# Side-chain substitutions in a minibinder against a DivIVA domain-containing protein

A tyrosine in a loop was the only aromatic residue at the target site, which otherwise consisted largely of aliphatic and charged side chains. The target was a DivIVA domain-containing protein from Luteipulveratus sp. YIM 133132, possibly a single domain of it.

Target sequence: MSLSPEDLIKVELRMGRRGDGYDEVSVDDRLDAVVTAMRASQPYQHLLDPAGLAPAGRWRRGYDRAQVDALLGRLRDEAVHPS

Starting minibinder, 94 residues: SGLSEEEIRRLFGPELRRRSAERLAAFRASAGAGDPAARKAFVNEVVLDFVRDYVVPELEARRAAAGEEPDPSISSWEIRRVLRAELQRQLDAQ

This is the structural model for those sequences.
């Protein structure tokens, strides 16, 4: 089942350990870009690679890396096999 | 979160406006106010601080009042997304 832009906006991700996660803003920006492209019916496959996501700062918690990677992977699978 | 976009604005918008007023005024007076990258960085910083200092404690208090276990590890980018848009509208309204 494919995620809609509205589904993606509602996604809840967990924070990772301090010093071991993706920067919140970096991930939020990426997800905003995906939502924007989905709503504009524009290609977004290029946004689904976790390469380029900034690590969280040493003293901050960021998004859990495994959950972000899994979400982007799910979106890649759905982009290849659209319903 | 189980909050609609409207509920997010209602619960958090007024306090965001109150807490951000001085920073917003200072930023509008700064050289960065005309720079899109600086405006984005400012909005992100203010919202991250506000979520840490106000939103997370409020959500945990609501969870406790409902008899639910604490879960400070859950992060909802929807709340930050809504609040960034709210602050951006305030900044654009100048």
């Amino acid at each position: 089942m494919s995620l809609s832009p509205e589904d993606l906006i509602k996604v809840e991700l967990r924070m990772g350990r301090r010093g071991d996660g993706y920067d919140e803003v970096s991930v939020d920006d990426r997800l905003d870009a995906v939502v924007t492209a989905m709503r504009a019916s524009q290609p977004y496959q290029h946004l689904l690679d976790p390469a380029g996501l900034a690590p969280a700062g040493r003293w901050r918690r960021g998004y859990d890396r495994a959950q972000v990677d899994a979400l982007l992977g799910r979106l890649r699978d759905e982009a290849v096999h659209p319903s | 979160s189980g909050l609609s976009e409207e509920e997010i604005r209602r619960l958090f918008g007024p306090e965001l406006r109150r807490r951000s007023a001085e920073r917003l005024a200072a930023f509008r007076a700064s050289a960065g106010a005309g720079d899109p990258a600086a405006r984005k960085a400012f909005v992100n910083e203010v919202v991250l601080d506000f979520v840490r200092d106000y939103v997370v404690p409020e959500l945990e208090a609501r969870r406790a009042a409902a008899g639910e276990e604490p879960d400070p590890s859950i992060s909802s980018w929807e709340i930050r997304r809504v609040l960034r848009a709210e602050l951006q509208r305030q900044l654009d309204a100048q």

Every structure and every effect on binding came from computational prediction, and none was measured. Each round modified the template, meaning the best design so far.

## Round 1: Glu78 to Phe

Glu78, in binder helix 3, lay against target Ile9 and formed a salt bridge with target Lys10. With Phe there, the design was predicted to bind far worse, and the template stayed. No reliable pose emerged, so the loss of the charge pair was only a possible cause.

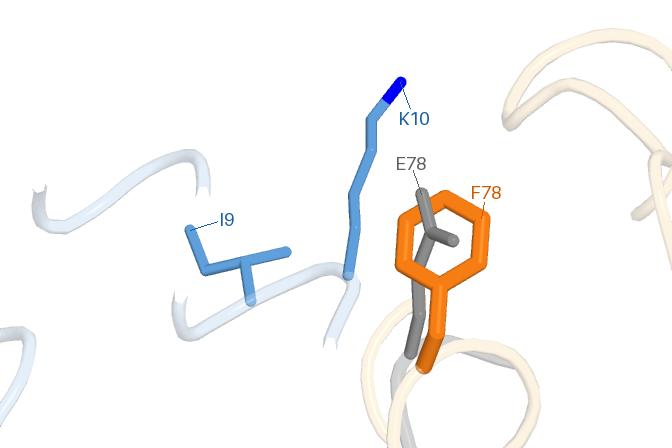
Glu78 to Phe, with the old side chain gray, the new one orange, and target Ile9 and Lys10 blue. Throughout, dashed lines are the polar contacts of just the one model drawn; the discussion ignores those that don't recur across predictions.

## Round 2: Trp77 to Tyr

Trp77, in binder helix 3, sat among target Leu8, Ile9, Asp28, Leu31, Asp32 and Val35 and hydrogen-bonded to the Leu8 backbone. The Tyr variant was predicted to bind better and became the template. Tyr77 gave up Val35 and the Leu8 bond but hydrogen-bonded to the side chain and backbone of Asp32. A ring tipped with a hydroxyl probably suited this partly greasy, partly acidic pocket.

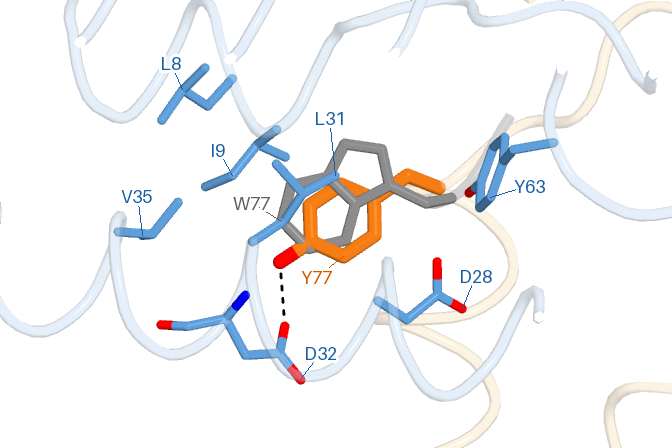
Trp77 to Tyr among target Leu8, Ile9, Asp28, Leu31 and Asp32.

## Round 3: Ser76 to Tyr and Glu78 to Phe

In binder helix 3, Ser76 had no lasting contact, while Glu78 still met target Ile9 and Lys10. Predicted binding improved, and both substitutions were carried forward. Tyr76 reached target Met15, and Phe78 rested on Ile9 and Lys10 without the salt bridge. Neither could be credited alone, but the contrast with round 1 suggested that the effect of Phe78 depended on its neighbours.

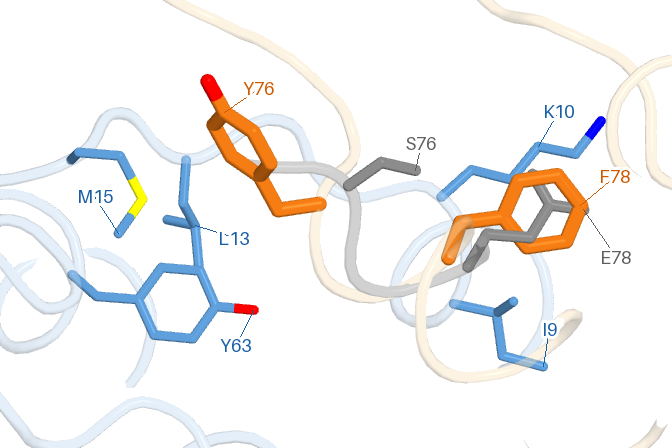
Ser76 to Tyr and Glu78 to Phe, with target Ile9, Lys10, Leu13, Met15 and Tyr63.

## Round 4: Pro72 to Val

Pro72, in the binder loop before helix 3, only grazed target Arg14. The design with Val was predicted to bind better and took over as the template. Val72 merely brushed target Leu13 and Arg14, so its contacts did not explain the gain. Removing proline may have let the loop settle differently.

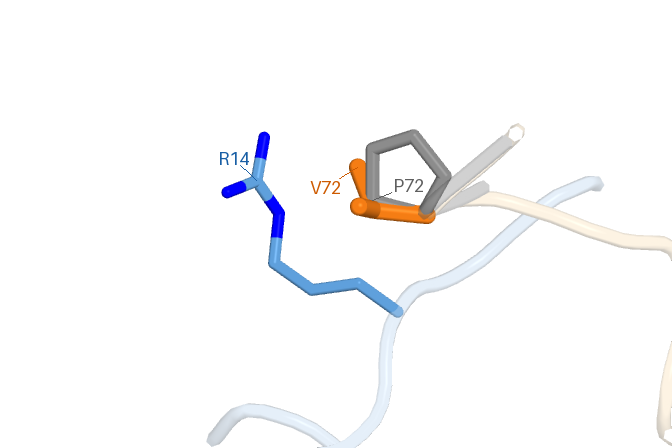
Pro72 to Val beside target Arg14.

## Round 5: Leu48 to Met and Tyr76 to Phe

Leu48, in binder helix 2, touched target Glu24, and binder Tyr76 by now lay against target Leu13, Met15 and Tyr63. The pair was predicted to bind worse and was dropped. Met48 added target Val25, but Phe76 held no stable contact. The missing hydroxyl may have mattered, although the substitutions were not tested separately.

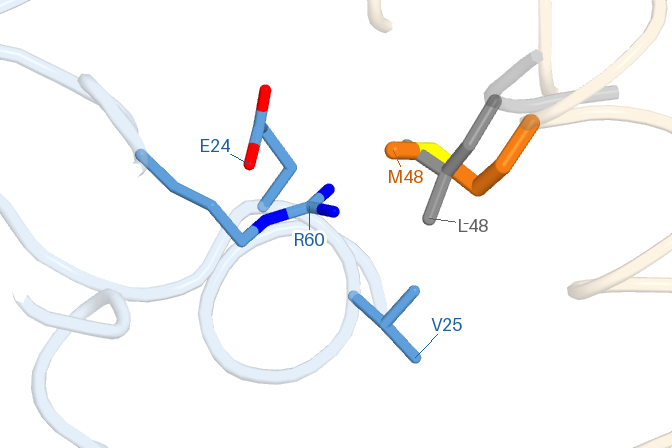
Leu48 to Met near target Glu24, Val25 and Arg60.

## Round 6: Asn44 to Thr and Asp49 to Glu

In binder helix 2, Asn44 rested on target Val25 and Asp49 skimmed target Arg60. Predicted binding was about the same, and the template stood. Thr44 kept the Val25 contact and Glu49 found no steady partner, suggesting a tolerant edge of the interface.

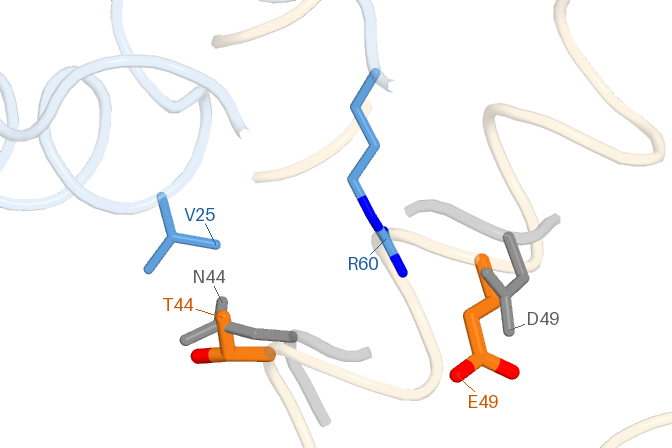
Asn44 to Thr and Asp49 to Glu, with target Val25 and Arg60.

## Round 7: Tyr77 to Leu

Binder Tyr77 filled the pocket formed by target Ile9, Asp28, Leu31 and Asp32, and its backbone bonded to target Tyr63. The Leu variant was predicted to bind far worse and was discarded. It could not be placed with confidence, plausibly because leucine lacked both the ring and the hydroxyl.

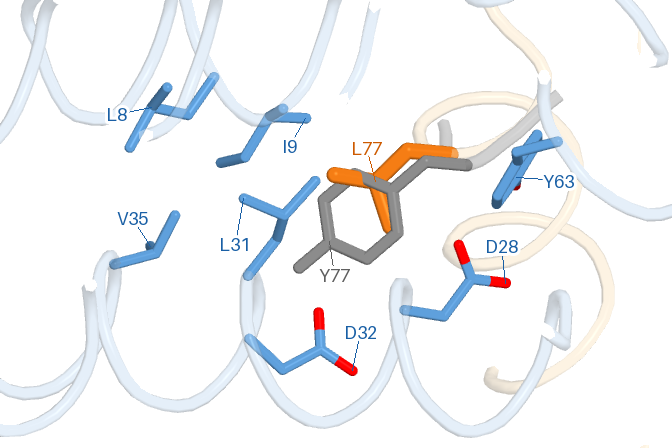
Tyr77 to Leu among target Ile9, Asp28, Leu31, Asp32 and Tyr63.

## Round 8: Arg80 to Phe

Arg80, in binder helix 3, made salt bridges with target Glu24 and Asp28 and a hydrogen bond to target Tyr63. Phe left predicted binding essentially unchanged and was not adopted. Its ring lay against the same residues, while binder Arg52 picked up a bridge to Glu24. Packing and new charge pairs may have offset the lost ones.

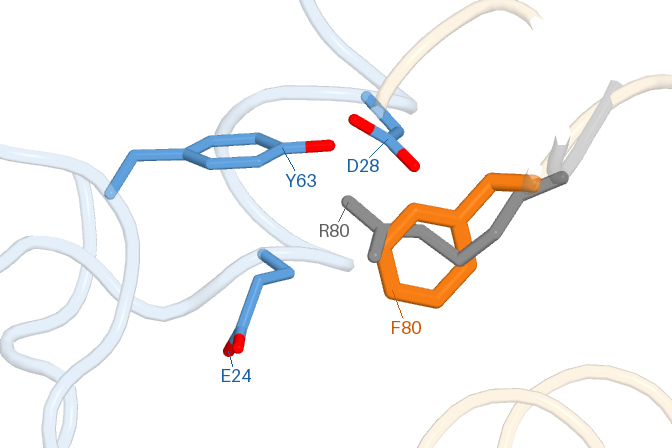
Arg80 to Phe against target Glu24, Asp28 and Tyr63.

## Round 9: Tyr77 to Asn

Binder Tyr77 combined packing in the pocket with hydrogen bonds to target Asp32. With Asn, predicted binding fell sharply, so Tyr remained. The complex had no dependable pose. A short amide probably could neither fill the pocket nor reach as far as the hydroxyl.

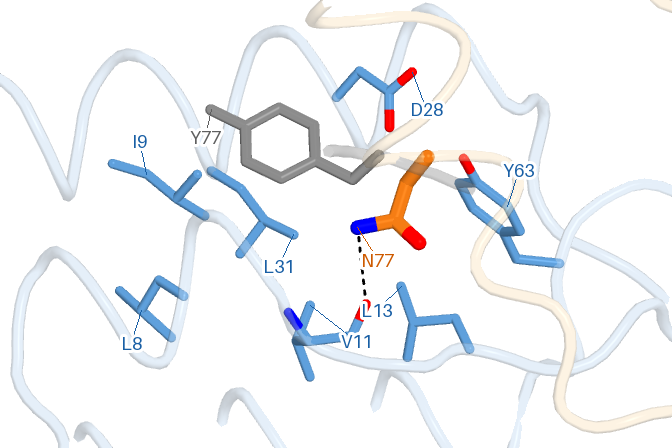
Tyr77 to Asn among target Leu8, Ile9, Asp28, Leu31 and Tyr63.

## Round 10: Phe78 to Asp

Binder Phe78 covered target Ile9 and Lys10. The Asp design was predicted to bind much worse and was set aside. Asp78 touched both and formed a salt bridge with Lys10, but binder Ile74 and Tyr76 lost their hold on target Leu13. In this template, the charge pair apparently could not make up for the ring and the disturbed neighbours.

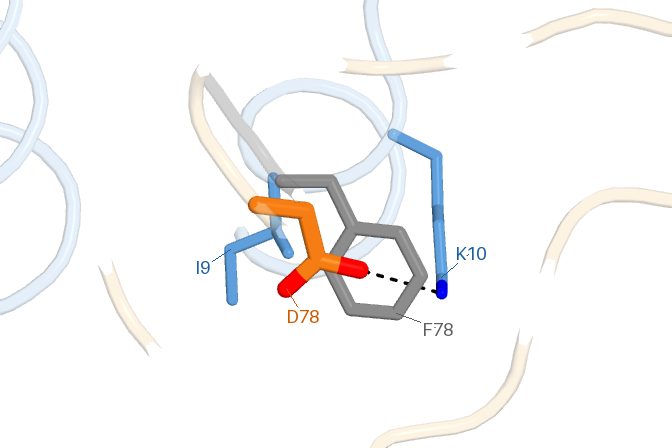
Phe78 to Asp beside target Ile9 and Lys10.

## Round 11: Ile74 to Pro

Ile74, in the binder loop, shared a backbone hydrogen bond with target Leu13. Pro worsened predicted binding and was not kept. It made only glancing contact with target Glu12, and binder Tyr76 left target Leu13 and Tyr63. Proline's rigid ring and missing amide hydrogen probably disrupted the backbone pairing.

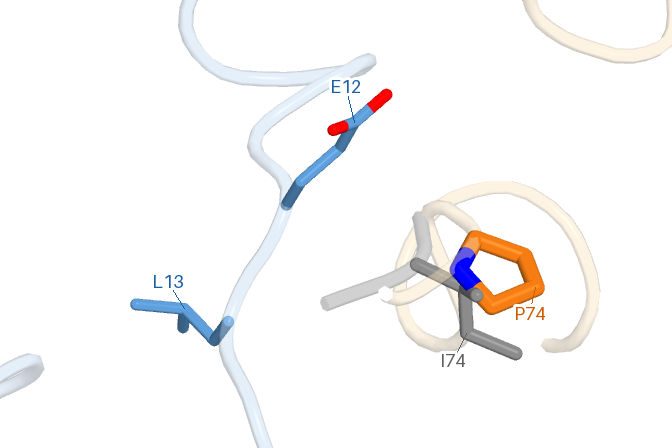
Ile74 to Pro near target Glu12 and Leu13.

## Round 12: Arg81 to Glu

Arg81, in binder helix 3, touched target Ile9 and bridged to target Asp32, although it lay near the like charge of target Arg39. The reversal was predicted to bind far worse, leaving the template in place. Glu81 had no lasting contact, and binder Lys40 and Asn44 lost target Asp29 and Val25, respectively. Repulsion from Asp32 was a likely cause.

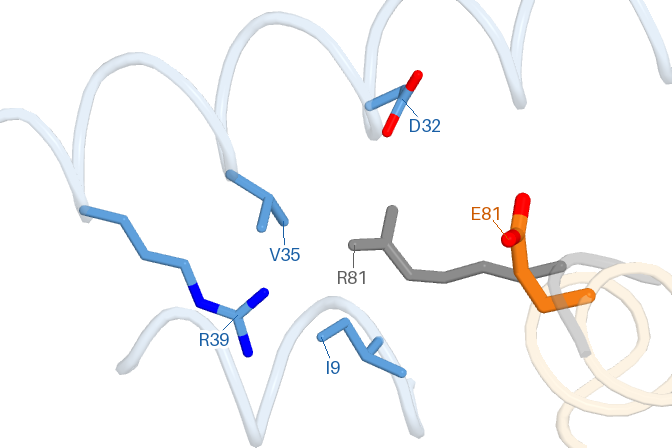
Arg81 to Glu, with target Ile9, Asp32, Val35 and Arg39.

## Round 13: Tyr76 to Met and Arg84 to Glu

Binder Tyr76 lay on target Leu13, Met15 and Tyr63, while Arg84, further along binder helix 3, paired with target Asp32. A large drop in predicted binding ruled out the pair. Met76 traded Leu13 for target Glu24, Glu84 had no steady partner, and helix 2 contacts were rearranged. Another acid near Asp32 may have hurt, but neither effect was isolated.

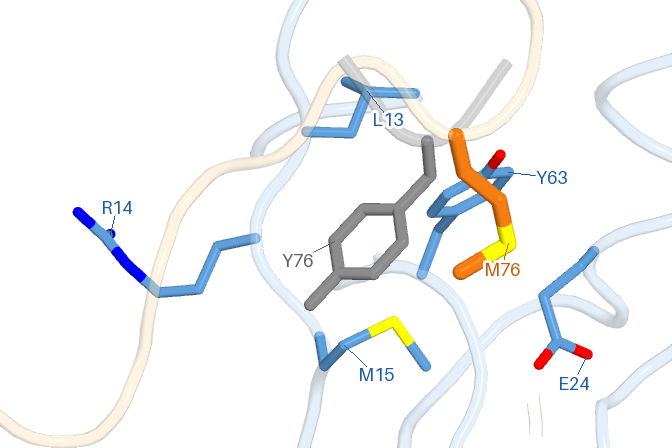
Tyr76 to Met near target Leu13, Met15, Glu24 and Tyr63.

## Round 14: Ser1 to Met and Tyr77 to Trp

Ser1, at the binder's N terminus, had no stable contact, whereas binder Tyr77 occupied the pocket beside target Asp32. This design was predicted to bind far worse and was dropped. Met1 stayed free. Trp77 bonded to the Asp32 side chain but not its backbone, and binder Tyr76, Phe78 and Arg81 each lost some packing, perhaps displaced by the larger ring.

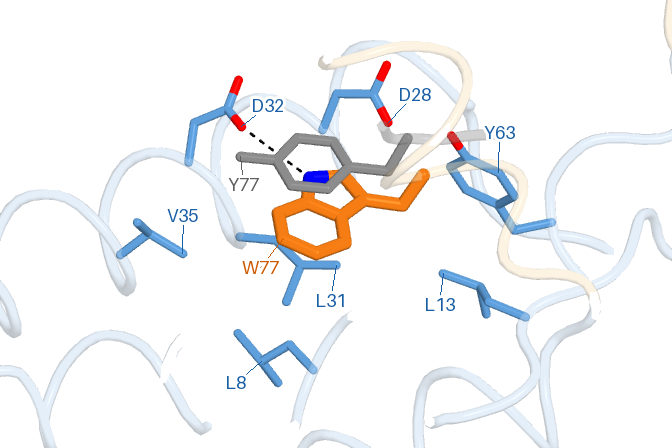
Tyr77 to Trp among target Leu8, Asp28, Leu31, Asp32 and Val35.

## Round 15: Ile74 to Pro and Arg81 to Leu

Binder Ile74 paired with the backbone of target Leu13, and binder Arg81 met target Ile9 and Asp32. Predicted binding was much worse, and neither substitution was retained. Pro74 lost the pairing, and Leu81 kept only Ile9. The drop exceeded that for Pro74 alone, suggesting that the Asp32 salt bridge mattered.

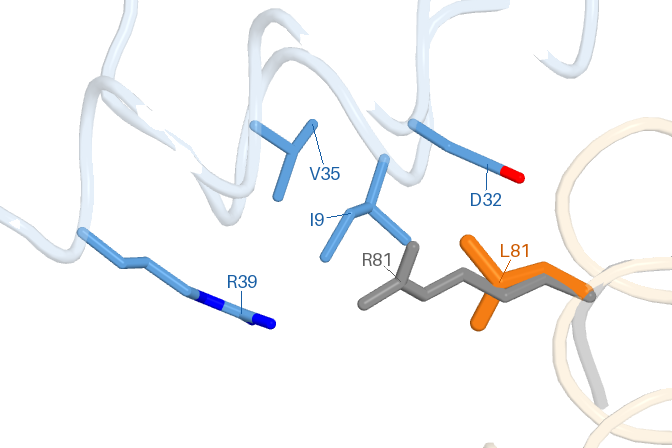
Arg81 to Leu, with target Ile9, Asp32, Val35 and Arg39.

## Round 16: Tyr77 to Trp

Binder Tyr77, hydrogen-bonded to target Asp32, was this time replaced alone. The variant was predicted to bind far worse and was rejected, so Trp was enough to account for round 14. It touched more of the target, adding Leu8, Leu13 and Val35, yet lost the Asp32 backbone bond, and binder Tyr76 slipped off Leu13. Fit seemed to count for more than bulk.

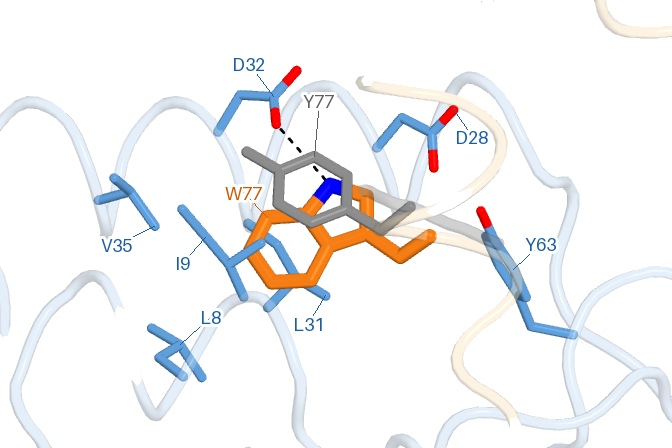
Tyr77 to Trp among target Leu8, Ile9, Asp32, Val35 and Tyr63.

## Round 17: Arg52 to Asp

Arg52, in binder helix 2, sat near the like charge of target Arg60. The Asp variant was predicted to bind about as well as the template, which was kept. Asp52 formed a salt bridge with Arg60, but a pair that was probably exposed to water may have been worth little.

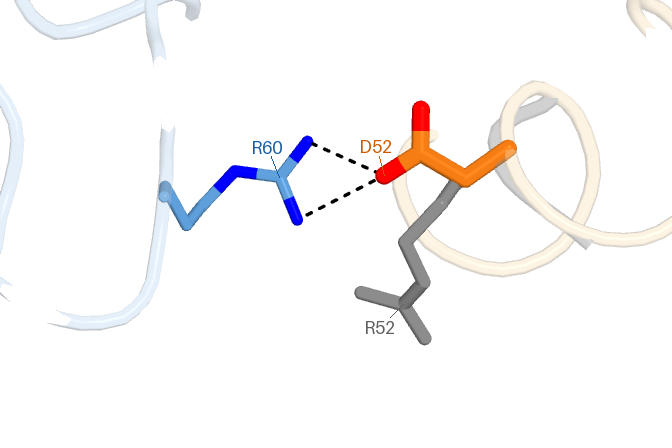
Arg52 to Asp beside target Arg60.

## Round 18: Ile74 to Arg and Tyr77 to Arg

Binder Ile74 held the backbone of target Leu13, and binder Tyr77 filled the pocket. Together the arginines made predicted binding far worse and were discarded. The pose shifted, with Arg74 just grazing target Arg14 and Met15. Arg77 bridged to target Asp28 and bonded to the backbones of target Leu8, Ile9 and Val11. These polar contacts apparently could not replace the original fit, although either substitution could have been responsible.

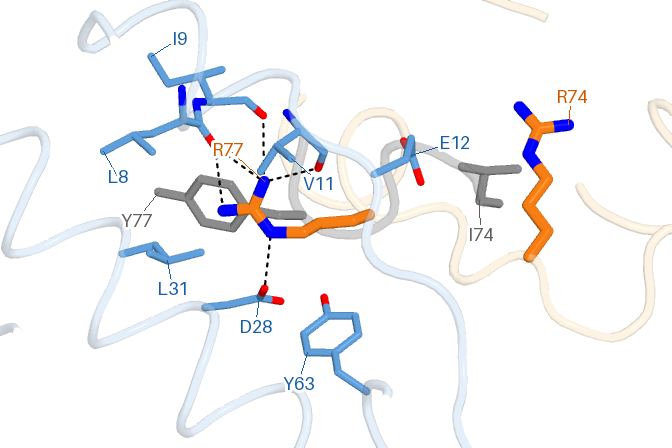
Ile74 to Arg and Tyr77 to Arg, with target Leu8, Ile9, Val11, Glu12 and Asp28.

## Round 19: Asp71 to Ser

Asp71, in the binder loop, lay close to another acid, target Glu12. With Ser, the design was predicted to bind worse, and the template held. Ser71 had no lasting contact, and binder Ile74 and Tyr76 came away from target Leu13, with Tyr76 also losing target Met15. Asp71 may have helped shape the loop despite the nearby like charge.

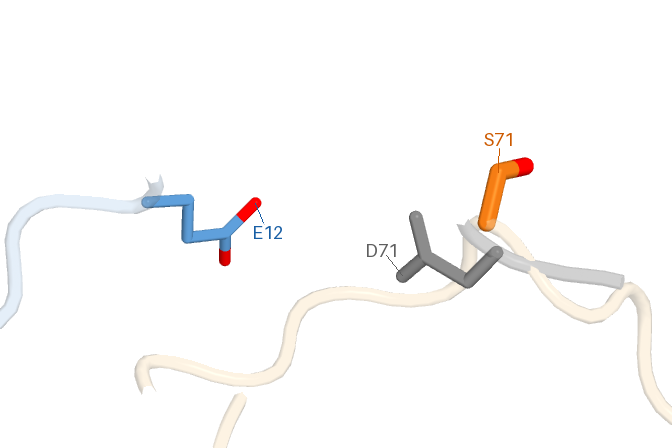
Asp71 to Ser beside target Glu12.

## The final design: Pro72 to Val, Ser76 to Tyr, Trp77 to Tyr and Glu78 to Phe

The best design was the template from round 4. It was predicted to bind far better than the starting design, with a confidently modelled interface.

Final sequence: SGLSEEEIRRLFGPELRRRSAERLAAFRASAGAGDPAARKAFVNEVVLDFVRDYVVPELEARRAAAGEEPDVSISYYFIRRVLRAELQRQLDAQ

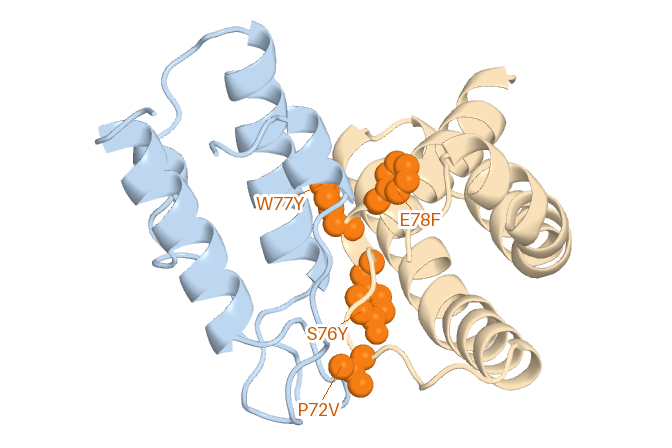
The final complex, with the target pale blue, the binder pale orange, and side chains that differ from the start as orange spheres.

## What the target wanted from a binder

The predictions favored an interface carried by binder helix 3, with Tyr77 packed among target Ile9, Asp28 and Leu31 and hydrogen-bonded to Asp32. Trp, Leu and Asn all fared poorly there, as did a design containing Arg. On either side they favored binder Tyr76 against target Leu13, Met15 and Tyr63, and binder Phe78 against target Ile9 and Lys10, though Phe78 succeeded only in designs that also carried both tyrosines.

They also favored Arg facing target Asp32 at binder position 81 and, less certainly, 84, which argued against acids there. In the preceding binder loop they preferred Asp71, Val72 and a non-proline residue at 74 that paired with the backbone of target Leu13. Binder positions 44, 49, 52 and 80 tolerated the substitutions tried. Adding a salt bridge or removing a like-charge pair was not in itself enough to improve predicted binding.